Engineer: Which surface of the target does this binder cover? The target is a HIT domain-containing protein from Actinomycetes: MIREDAARWVTRGPVVSAFVPLDPLAPGHTLVVPTSHWTDIFDAPPQVLAQAMTLVQLLAEKMRSELKAGGVNILSASGPGSEQSVPHLHFHVVPRWSDDAFTTWPAHQSRHRFVGDPVTQLANAMAAIDTT

The starting design is a minibinder of 76 residues: MRRYRLWVNVGPEKGEYEEYDISEDNLDELLEKVKRAEVGAYLEDEDGELVFMAETRDAAIEAVKRFLEEVERERR

Co-folded model of the target and the binder:
């Protein structure tokens, strides 16, 4: 009971839940989390990720219909170098409006240089999964 | 006796986390420990249910203060 009032919950479920961050990026900014603890996208079970994305979709639809958002950004950070804020998987669902002055994409590209062809390397790794 | 687990992110570049197991009789320690955060923090009850999650140090400190106020109100 007390713990239910410590956060502004949008919805609570047995597998996934959603609440409002204390310092939102935009009106209606919502965080979707697994109800149980998983650190990031690498250790969460696929079925938990699927339910999280279903809730993200429902929230985004309601942001359009109830908040008149024109679009929605979905953001998550996992692992070192990603600026992950806490070791608990979460998805930012951020409603967007024309001329809201919010900028999602950086003005410049990554400085990281990769030797070889990273897209071919990823494609080969994905094809190997299909043979198992 | 009910226990809580607090995780704090003490280093954003290294992904370094500190974990504290705090009993309900010592909840004032939550405020001391959360101040170690350089980024965010979150609190779980002993059943693994999320009590709060905060993405910045200032939000984490505020979240702990709100939680302690809620606990005190219930105990009256």
């Amino acid at each position: 009971m007390i713990r239910e009032d410590a956060a502004r919950w949008v919805t609570r479920g047995p597998v996934v839940s959603a609440f409002v961050p204390l310092d939102p990026l935009a009106p209606g900014h919502t965080l979707v989390v697994p109800t149980s603890h998983w650190t990031d996208i690498f250790d969460a079970p696929p079925q938990v990720l699927a339910q999280a994305m279903t809730l993200v979709q429902l929230l985004a639809e309601k942001m359009r219909s109830e908040l008149k958002a024109g679009g929605v950004n979905i953001l998550s950070a996992s692992g070192p170098g990603s600026e992950q804020s806490v070791p608990h998987l979460h998805f930012h669902v951020v409603p967007r409006w024309s001329d809201d002055a919010f900028t999602t994409w950086p003005a410049h590209q990554s400085r990281h240089r990769f030797v070889g062809d990273p897209v071919t390397q990823l494609a080969n790794a994905m094809a190997a999964i299909d043979t198992t | 006796m009910r226990r809580y687990r607090l995780w704090v992110n003490v280093g954003p570049e290294k992904g370094e986390y500190e974990e504290y197991d705090i009993s309900e009789d010592n909840l004032d320690e939550l405020l001391e420990k959360v101040k170690r955060a350089e980024v965010g923090a979150y609190l779980e009850d002993e059943d693994g249910e999320l009590v709060f999650m905060a993405e910045t140090r200032d939000a984490a400190i505020e979240a702990v203060k709100r939680f302690l106020e809620e606990v005190e109100r219930e105990r009256r």

Analyst: It covers a patch made mostly of loops, including the target's Ser85 to His90 stretch, His37, Leu22 and the N-terminal region, along with strand residues such as Phe19. All structures and binding outcomes here are computed predictions, and none is measured.

Engineer: The first round makes E70Y, V71D and E74G in the binder's second helix. Only Glu70 has a steady contact, against the target's similarly charged Asp5. Does the grip weaken or strengthen?

Analyst: Neither, the predicted grip is essentially unchanged, so the starting design remains the parent sequence. The variant has no reliable pose to show why removing a possible repulsion brings no gain.

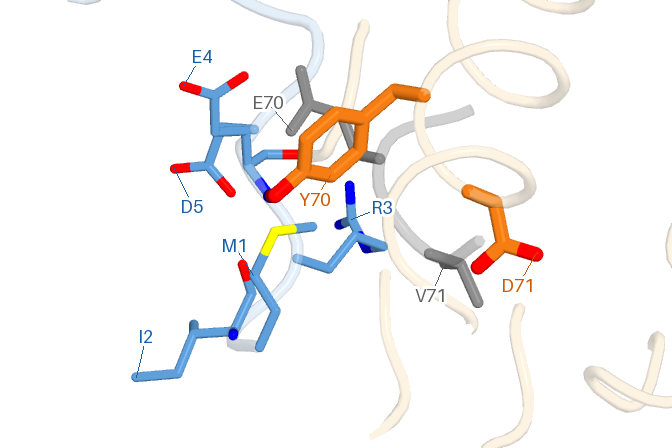
E70Y and V71D near target Met1 to Asp5, with old side chains in gray, new ones in orange and target residues in blue. Here and below, any dashes link polar atoms that lie close in one sampled model; some don't hold up in repeat predictions, and the text doesn't count them.

Engineer: Do E55D and E74R improve affinity? Binder Glu55, in a loop, hydrogen-bonds to target Ser85 and His90 and lies against His90 and His92. Binder Glu74 has no steady partner.

Analyst: No, predicted affinity is steady, and neither change is kept. The shorter aspartate retains both hydrogen bonds, which may be why it is tolerated, while the arginine finds no lasting contact.

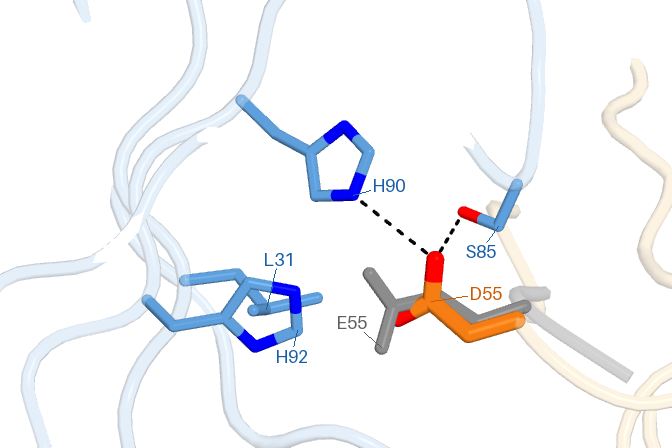
E55D with target Leu31, Ser85, His90 and His92.

Engineer: How do you rate W7L in the first strand, with V71Q in the second helix? Neither old residue touches the target consistently.

Analyst: Beneficial, the prediction suggests, and both enter the parent sequence. Leu7 rests on target Pro87, and binder Glu49, Leu50 and Phe52 gain contacts with target Thr35, Val33 and Ala6, respectively. The glutamine has no steady contact, so the nonpolar leucine-proline pairing is the likelier cause, though the two changes are not separated.

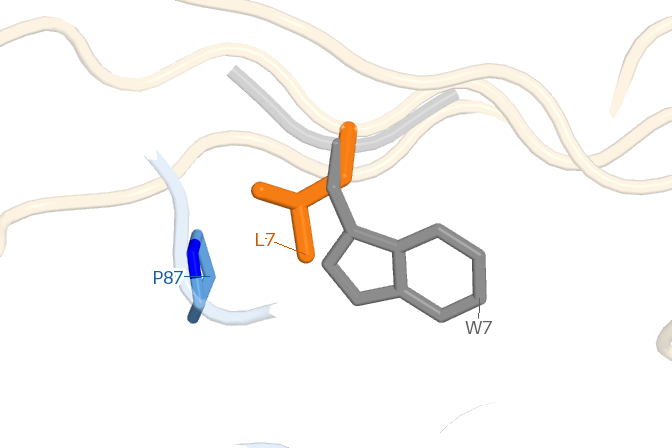
W7L with target Pro87.

Engineer: What are A41P and E44R, in the third strand, likely to do? Binder Ala41 grazes target Val86, and binder Glu44 lies against target His37.

Analyst: Likely diminish predicted binding greatly, so both are dropped. No dependable pose emerges. Proline removes a backbone hydrogen-bond donor and may distort the strand, or arginine may fit poorly beside the histidine.

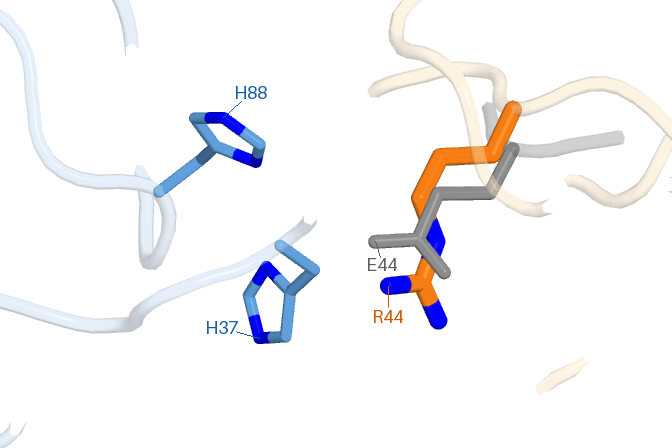
E44R with target His37 and His88.

Engineer: Do F52V and E70N weaken or strengthen the grip? Phe52, in the binder's fourth strand, touches target Ala6, and binder Glu70 still sits by target Asp5.

Analyst: They weaken the predicted grip, and the parent sequence stands. The binder's placement is uncertain, so lost aromatic packing is only one possible explanation.

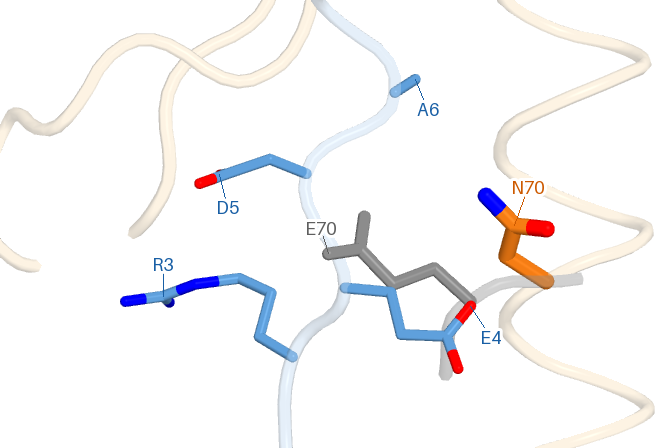
E70N with target Arg3, Glu4, Asp5 and Ala6.

Engineer: Does affinity improve with Y17E and R66N? Tyr17, in the binder's second strand, leans on target Pro87, and Arg66, in its second helix, meets target Asp5 and Ala6.

Analyst: No, predicted affinity drops, and both are discarded. There is no trustworthy pose, but losing either a ring against the proline or a positive charge near the aspartate could be costly.

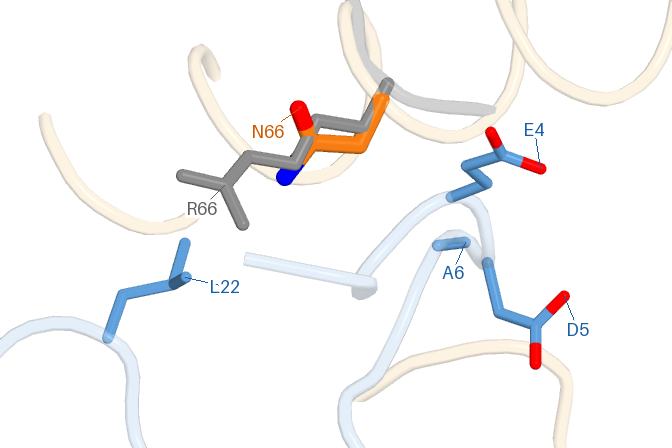
R66N with target Glu4, Asp5, Ala6 and Leu22.

Engineer: Rate N9M, P12E and Y42V. On the binder's strands, Asn9 hydrogen-bonds to the backbone of target Ser85, while Tyr42 hydrogen-bonds to target His37 and touches Pro87 and His88. Binder Pro12, in a loop, has no steady contact.

Analyst: Most likely beneficial, as modelled, and all three are carried forward. Met9 spreads over target Gln84, Val86 and Pro87, Val42 meets target Val86 and His88, and Glu12 brushes target Gly81 and Glu83. Binder Gly40 also gains a backbone hydrogen bond with target Ser85. Nonpolar packing around this loop may outweigh the two lost hydrogen bonds, but no single change can take the credit.

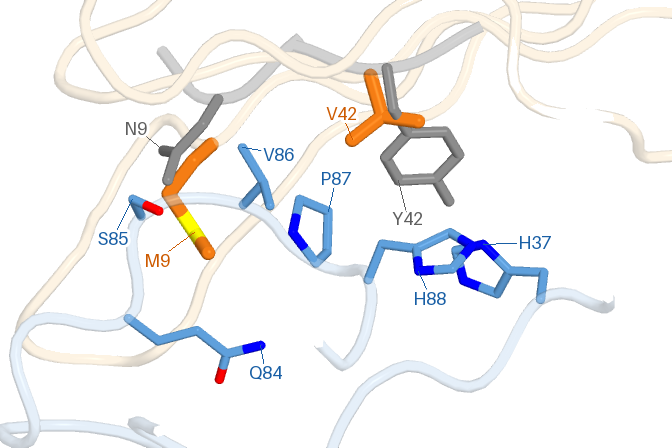
Y42V and N9M with target His37 and Gln84 to His88.

Engineer: What are M9P, E44V and A59S likely to do? Binder Met9 covers target Gln84, Val86 and Pro87, and Glu44 now hydrogen-bonds to target His37. Ala59, in the binder's second helix, just reaches target Leu22 and Asp23.

Analyst: Likely nothing to predicted binding, so the parent sequence stays. Pro9 still touches target Val86 and Pro87, Val44 rests on target His37, and Ser59 on target Leu22. The backbone bond from binder Gly40 to target Ser85 disappears, while one forms between binder Gly48 and target His37. Gains and losses may cancel.

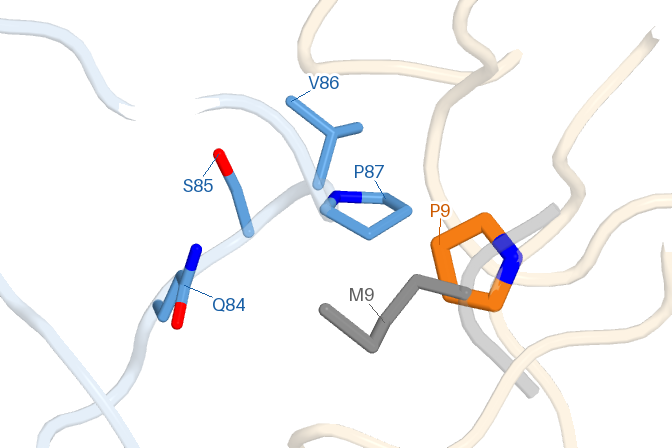
M9P with target Gln84, Ser85, Val86 and Pro87.

Engineer: Do V39S and A63L loosen or tighten the grip? Val39, in the binder's third strand, touches target Ser85, and Ala63, in its second helix, grazes target Leu22.

Analyst: They tighten the predicted grip, and both join the parent sequence. Ser39 keeps the contact and adds a hydrogen bond to the backbone of target Ser85, while the longer Leu63 settles against target Leu22. Either the polar bond or the hydrophobic contact could account for the gain.

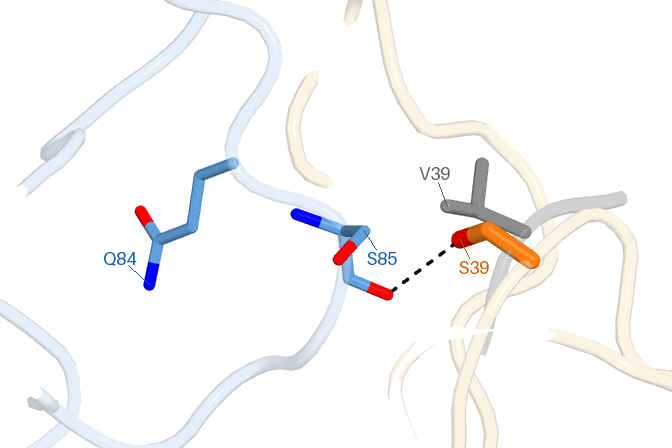
V39S with target Gln84 and Ser85.

Engineer: Do G40L and F67Y improve affinity? Gly40, in the binder's third strand, bonds backbone to backbone with target Ser85. Phe67, in its second helix, only skims target Ala6.

Analyst: No, predicted affinity drops sharply, and neither is kept. The variant cannot be placed with confidence. A leucine may crowd a spot where glycine lets the two backbones approach, although the tyrosine could contribute.

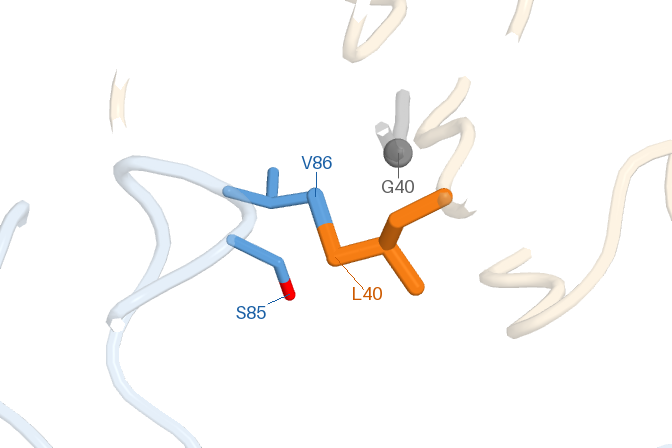
G40L with target Ser85 and Val86.

Engineer: Rate M9L with R73A. Binder Met9 now lies across target Ser85, Val86 and Pro87, while Arg73, in the binder's second helix, has no steady partner.

Analyst: Harmful, most likely, by the prediction, so both are set aside. Leu9 keeps only target Ser85, binder Glu12 loses its hold on target Glu83 and Gln84, and Ala73 brushes target Arg3. Branched leucine may follow the loop less well than methionine, though its effect is not isolated.

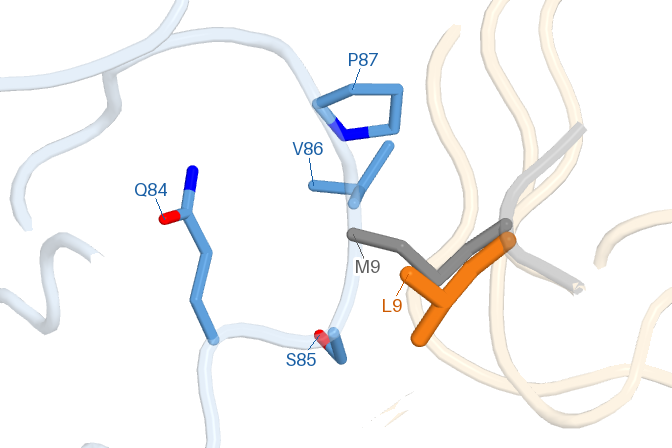
M9L with target Gln84, Ser85, Val86 and Pro87.

Engineer: What is G40L likely to do when paired with F67I? In the parent sequence, Gly40 still bonds to target Ser85, and Phe67 lightly touches target Ala6.

Analyst: Likely diminish binding, by a large predicted margin, and the pair is dropped. Again no reliable pose appears. Two large losses sharing G40L point toward a need for glycine, but both variants also replace binder Phe67.

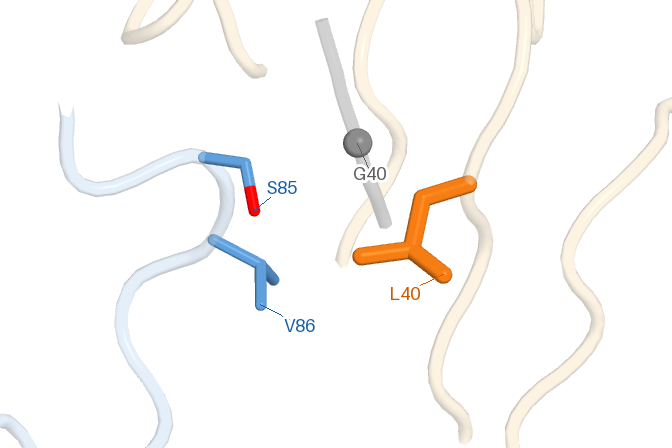
G40L beside target Ser85 and Val86.

Engineer: Do M9N and A60S weaken or strengthen the grip? Binder Met9 spans target Ser85 to Pro87, and Ala60, in the binder's second helix, makes no regular contact.

Analyst: They weaken it in the prediction, leaving the parent sequence as it is. Asn9 hydrogen-bonds to the backbone of target Ser85 but gives up Val86 and Pro87, while binder Ser60 finds no steady partner. This fits the other variants: methionine and proline reach those two nonpolar residues, whereas leucine and asparagine do not.

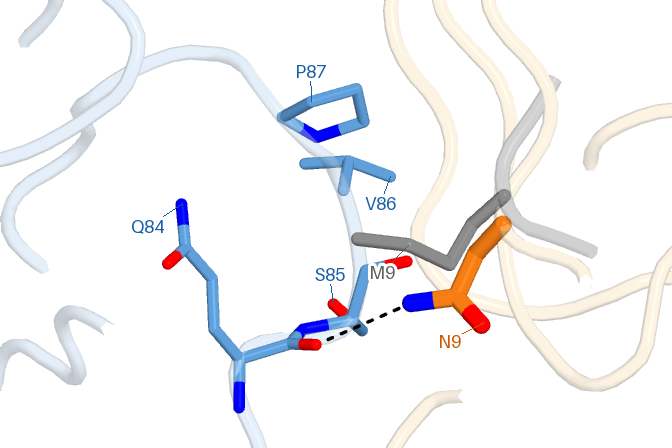
M9N with target Gln84, Ser85, Val86 and Pro87.

Engineer: Does affinity improve with A59F, E70H and E74Q, all in the binder's second helix? Ala59 rests on target Leu22, Glu70 grazes target Arg3 and Glu4, and Glu74 has no steady contact.

Analyst: No, predicted affinity falls, and none is retained. Phe59 meets target Leu22 and Asp23, His70 meets target Met1, and Gln74 stays unengaged. Elsewhere, binder Glu44 loses its hydrogen bond to target His37, and binder Glu49 and Glu62 lose target Thr35 and Leu22. The new contacts may shift the binder at the expense of existing ones.

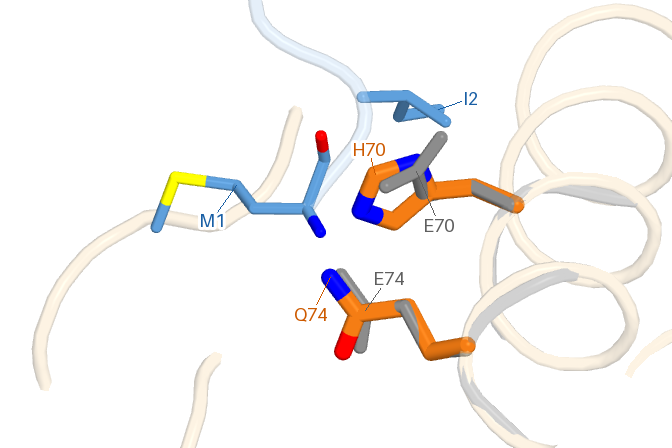
E70H and E74Q with target Met1 and Ile2, the old binder laid onto the new pose.

Engineer: Rate F67D alone. Binder Phe67 has only that glancing contact with target Ala6.

Analyst: It is predicted to be harmful, so the phenylalanine stays. Asp67 brushes target Met1 and Ile2, and binder Leu63 comes off target Leu22. Target His37 trades its hydrogen bond with binder Glu44 for a backbone one with binder Gly48. The ring may help position the helix in a way a small, charged side chain cannot, despite touching little of the target.

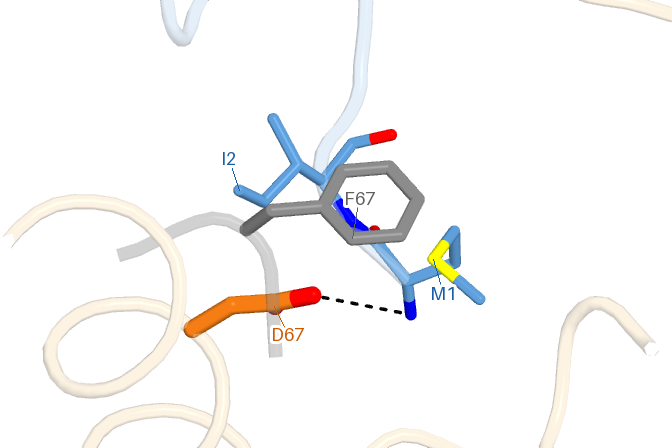
F67D with target Met1 and Ile2, the old binder laid onto the new pose.

Engineer: What are the loop changes E12K, E49D and L50F likely to do? Binder Glu12 lies along target Glu83 to Ser85, and Glu49 touches target Thr35. Binder Leu50 contacts target Trp9, Phe19, Val33 and His88, and shares a backbone bond with Thr35.

Analyst: Likely nothing, according to the prediction, and none is adopted. All those contacts persist, while Asp49 adds a hydrogen bond to target Ser36, Phe50 adds packing against target Thr35, and binder Gly48 bonds to the backbone of target His37. These positions appear tolerant, and extra contacts need not raise predicted affinity.

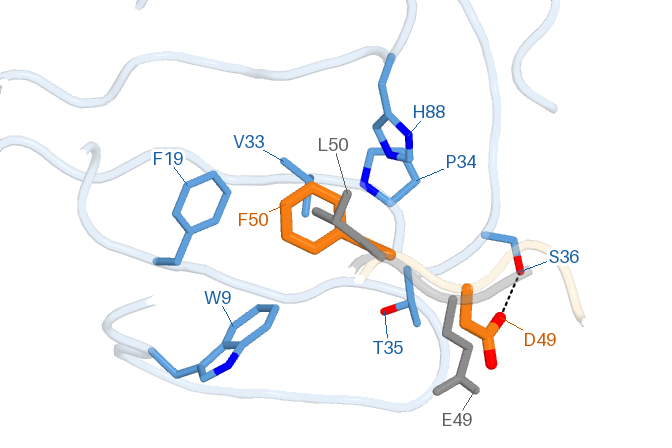
L50F and E49D with target Trp9, Phe19, Val33 to Ser36 and His88.

Engineer: Does E44V on its own weaken or strengthen the grip? Binder Glu44 both lies against target His37 and hydrogen-bonds to it.

Analyst: It strengthens the predicted grip and enters the parent sequence. Val44 keeps the packing without the side-chain bond, binder Gly48 pairs with the backbone of target His37, and binder Met9 regains target Gln84. Binder Glu49 and Leu50 lose contact with target Thr35 and Phe19, respectively. Compact valine suits a strand and may seat it better, but the Gly48 bond cannot be the whole reason, since it also appears in variants that bring no gain. The earlier neutral round containing E44V suggests that M9P or A59S masks the benefit, though the parent sequence differs there.

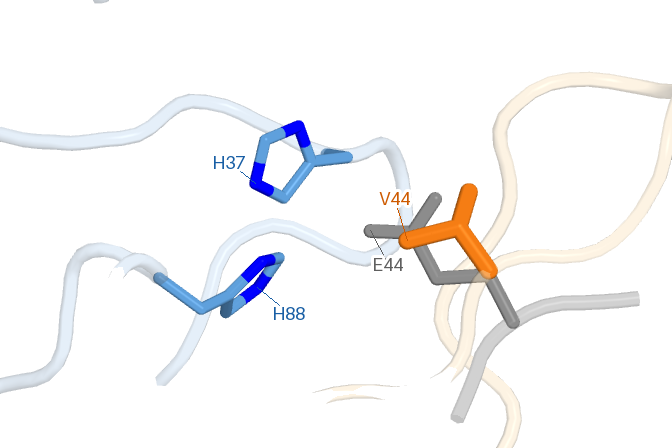
E44V with target His37 and His88.

Engineer: Which design comes out best overall?

Analyst: The one carrying W7L, N9M, P12E, V39S, Y42V, E44V, A63L and V71Q. It is predicted to bind far better than the start, with a confidently modelled interface: MRRYRLLVMVGEEKGEYEEYDISEDNLDELLEKVKRAESGAVLVDEDGELVFMAETRDAAIELVKRFLEEQERERR

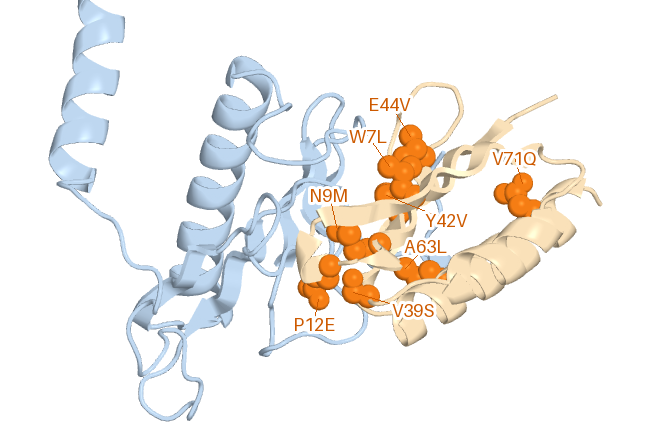
The whole final complex, with the target in pale blue, the binder in pale orange and side chains that differ from the start as orange spheres.

Engineer: What does this target want from a binder?

Analyst: The predictions favor nonpolar side chains around target Val86, Pro87 and His88, supplied by binder Leu7, Met9, Val42, Met53 and the ring of Tyr17. Beside them, target Ser85 takes hydrogen bonds from binder Ser39, the Gly40 backbone and Glu55, an acid that also bonds to target His90 and His92. They favor a compact valine at binder position 44 against target His37, the only gain traced to a single change. Backbone bonds from binder Gly48 and Leu50 to target His37 and Thr35, and binder Leu63 against target Leu22, extend the interface.

They disfavor aspartate in place of binder Phe67, and side chains at binder position 9 that miss target Val86 and Pro87. Bulk at binder position 40, and proline at 41 together with arginine at 44, accompany the largest predicted losses. Binder Tyr17, Phe52 and Arg66 also look best retained, although all these cautions except the first rest on rounds with several changes.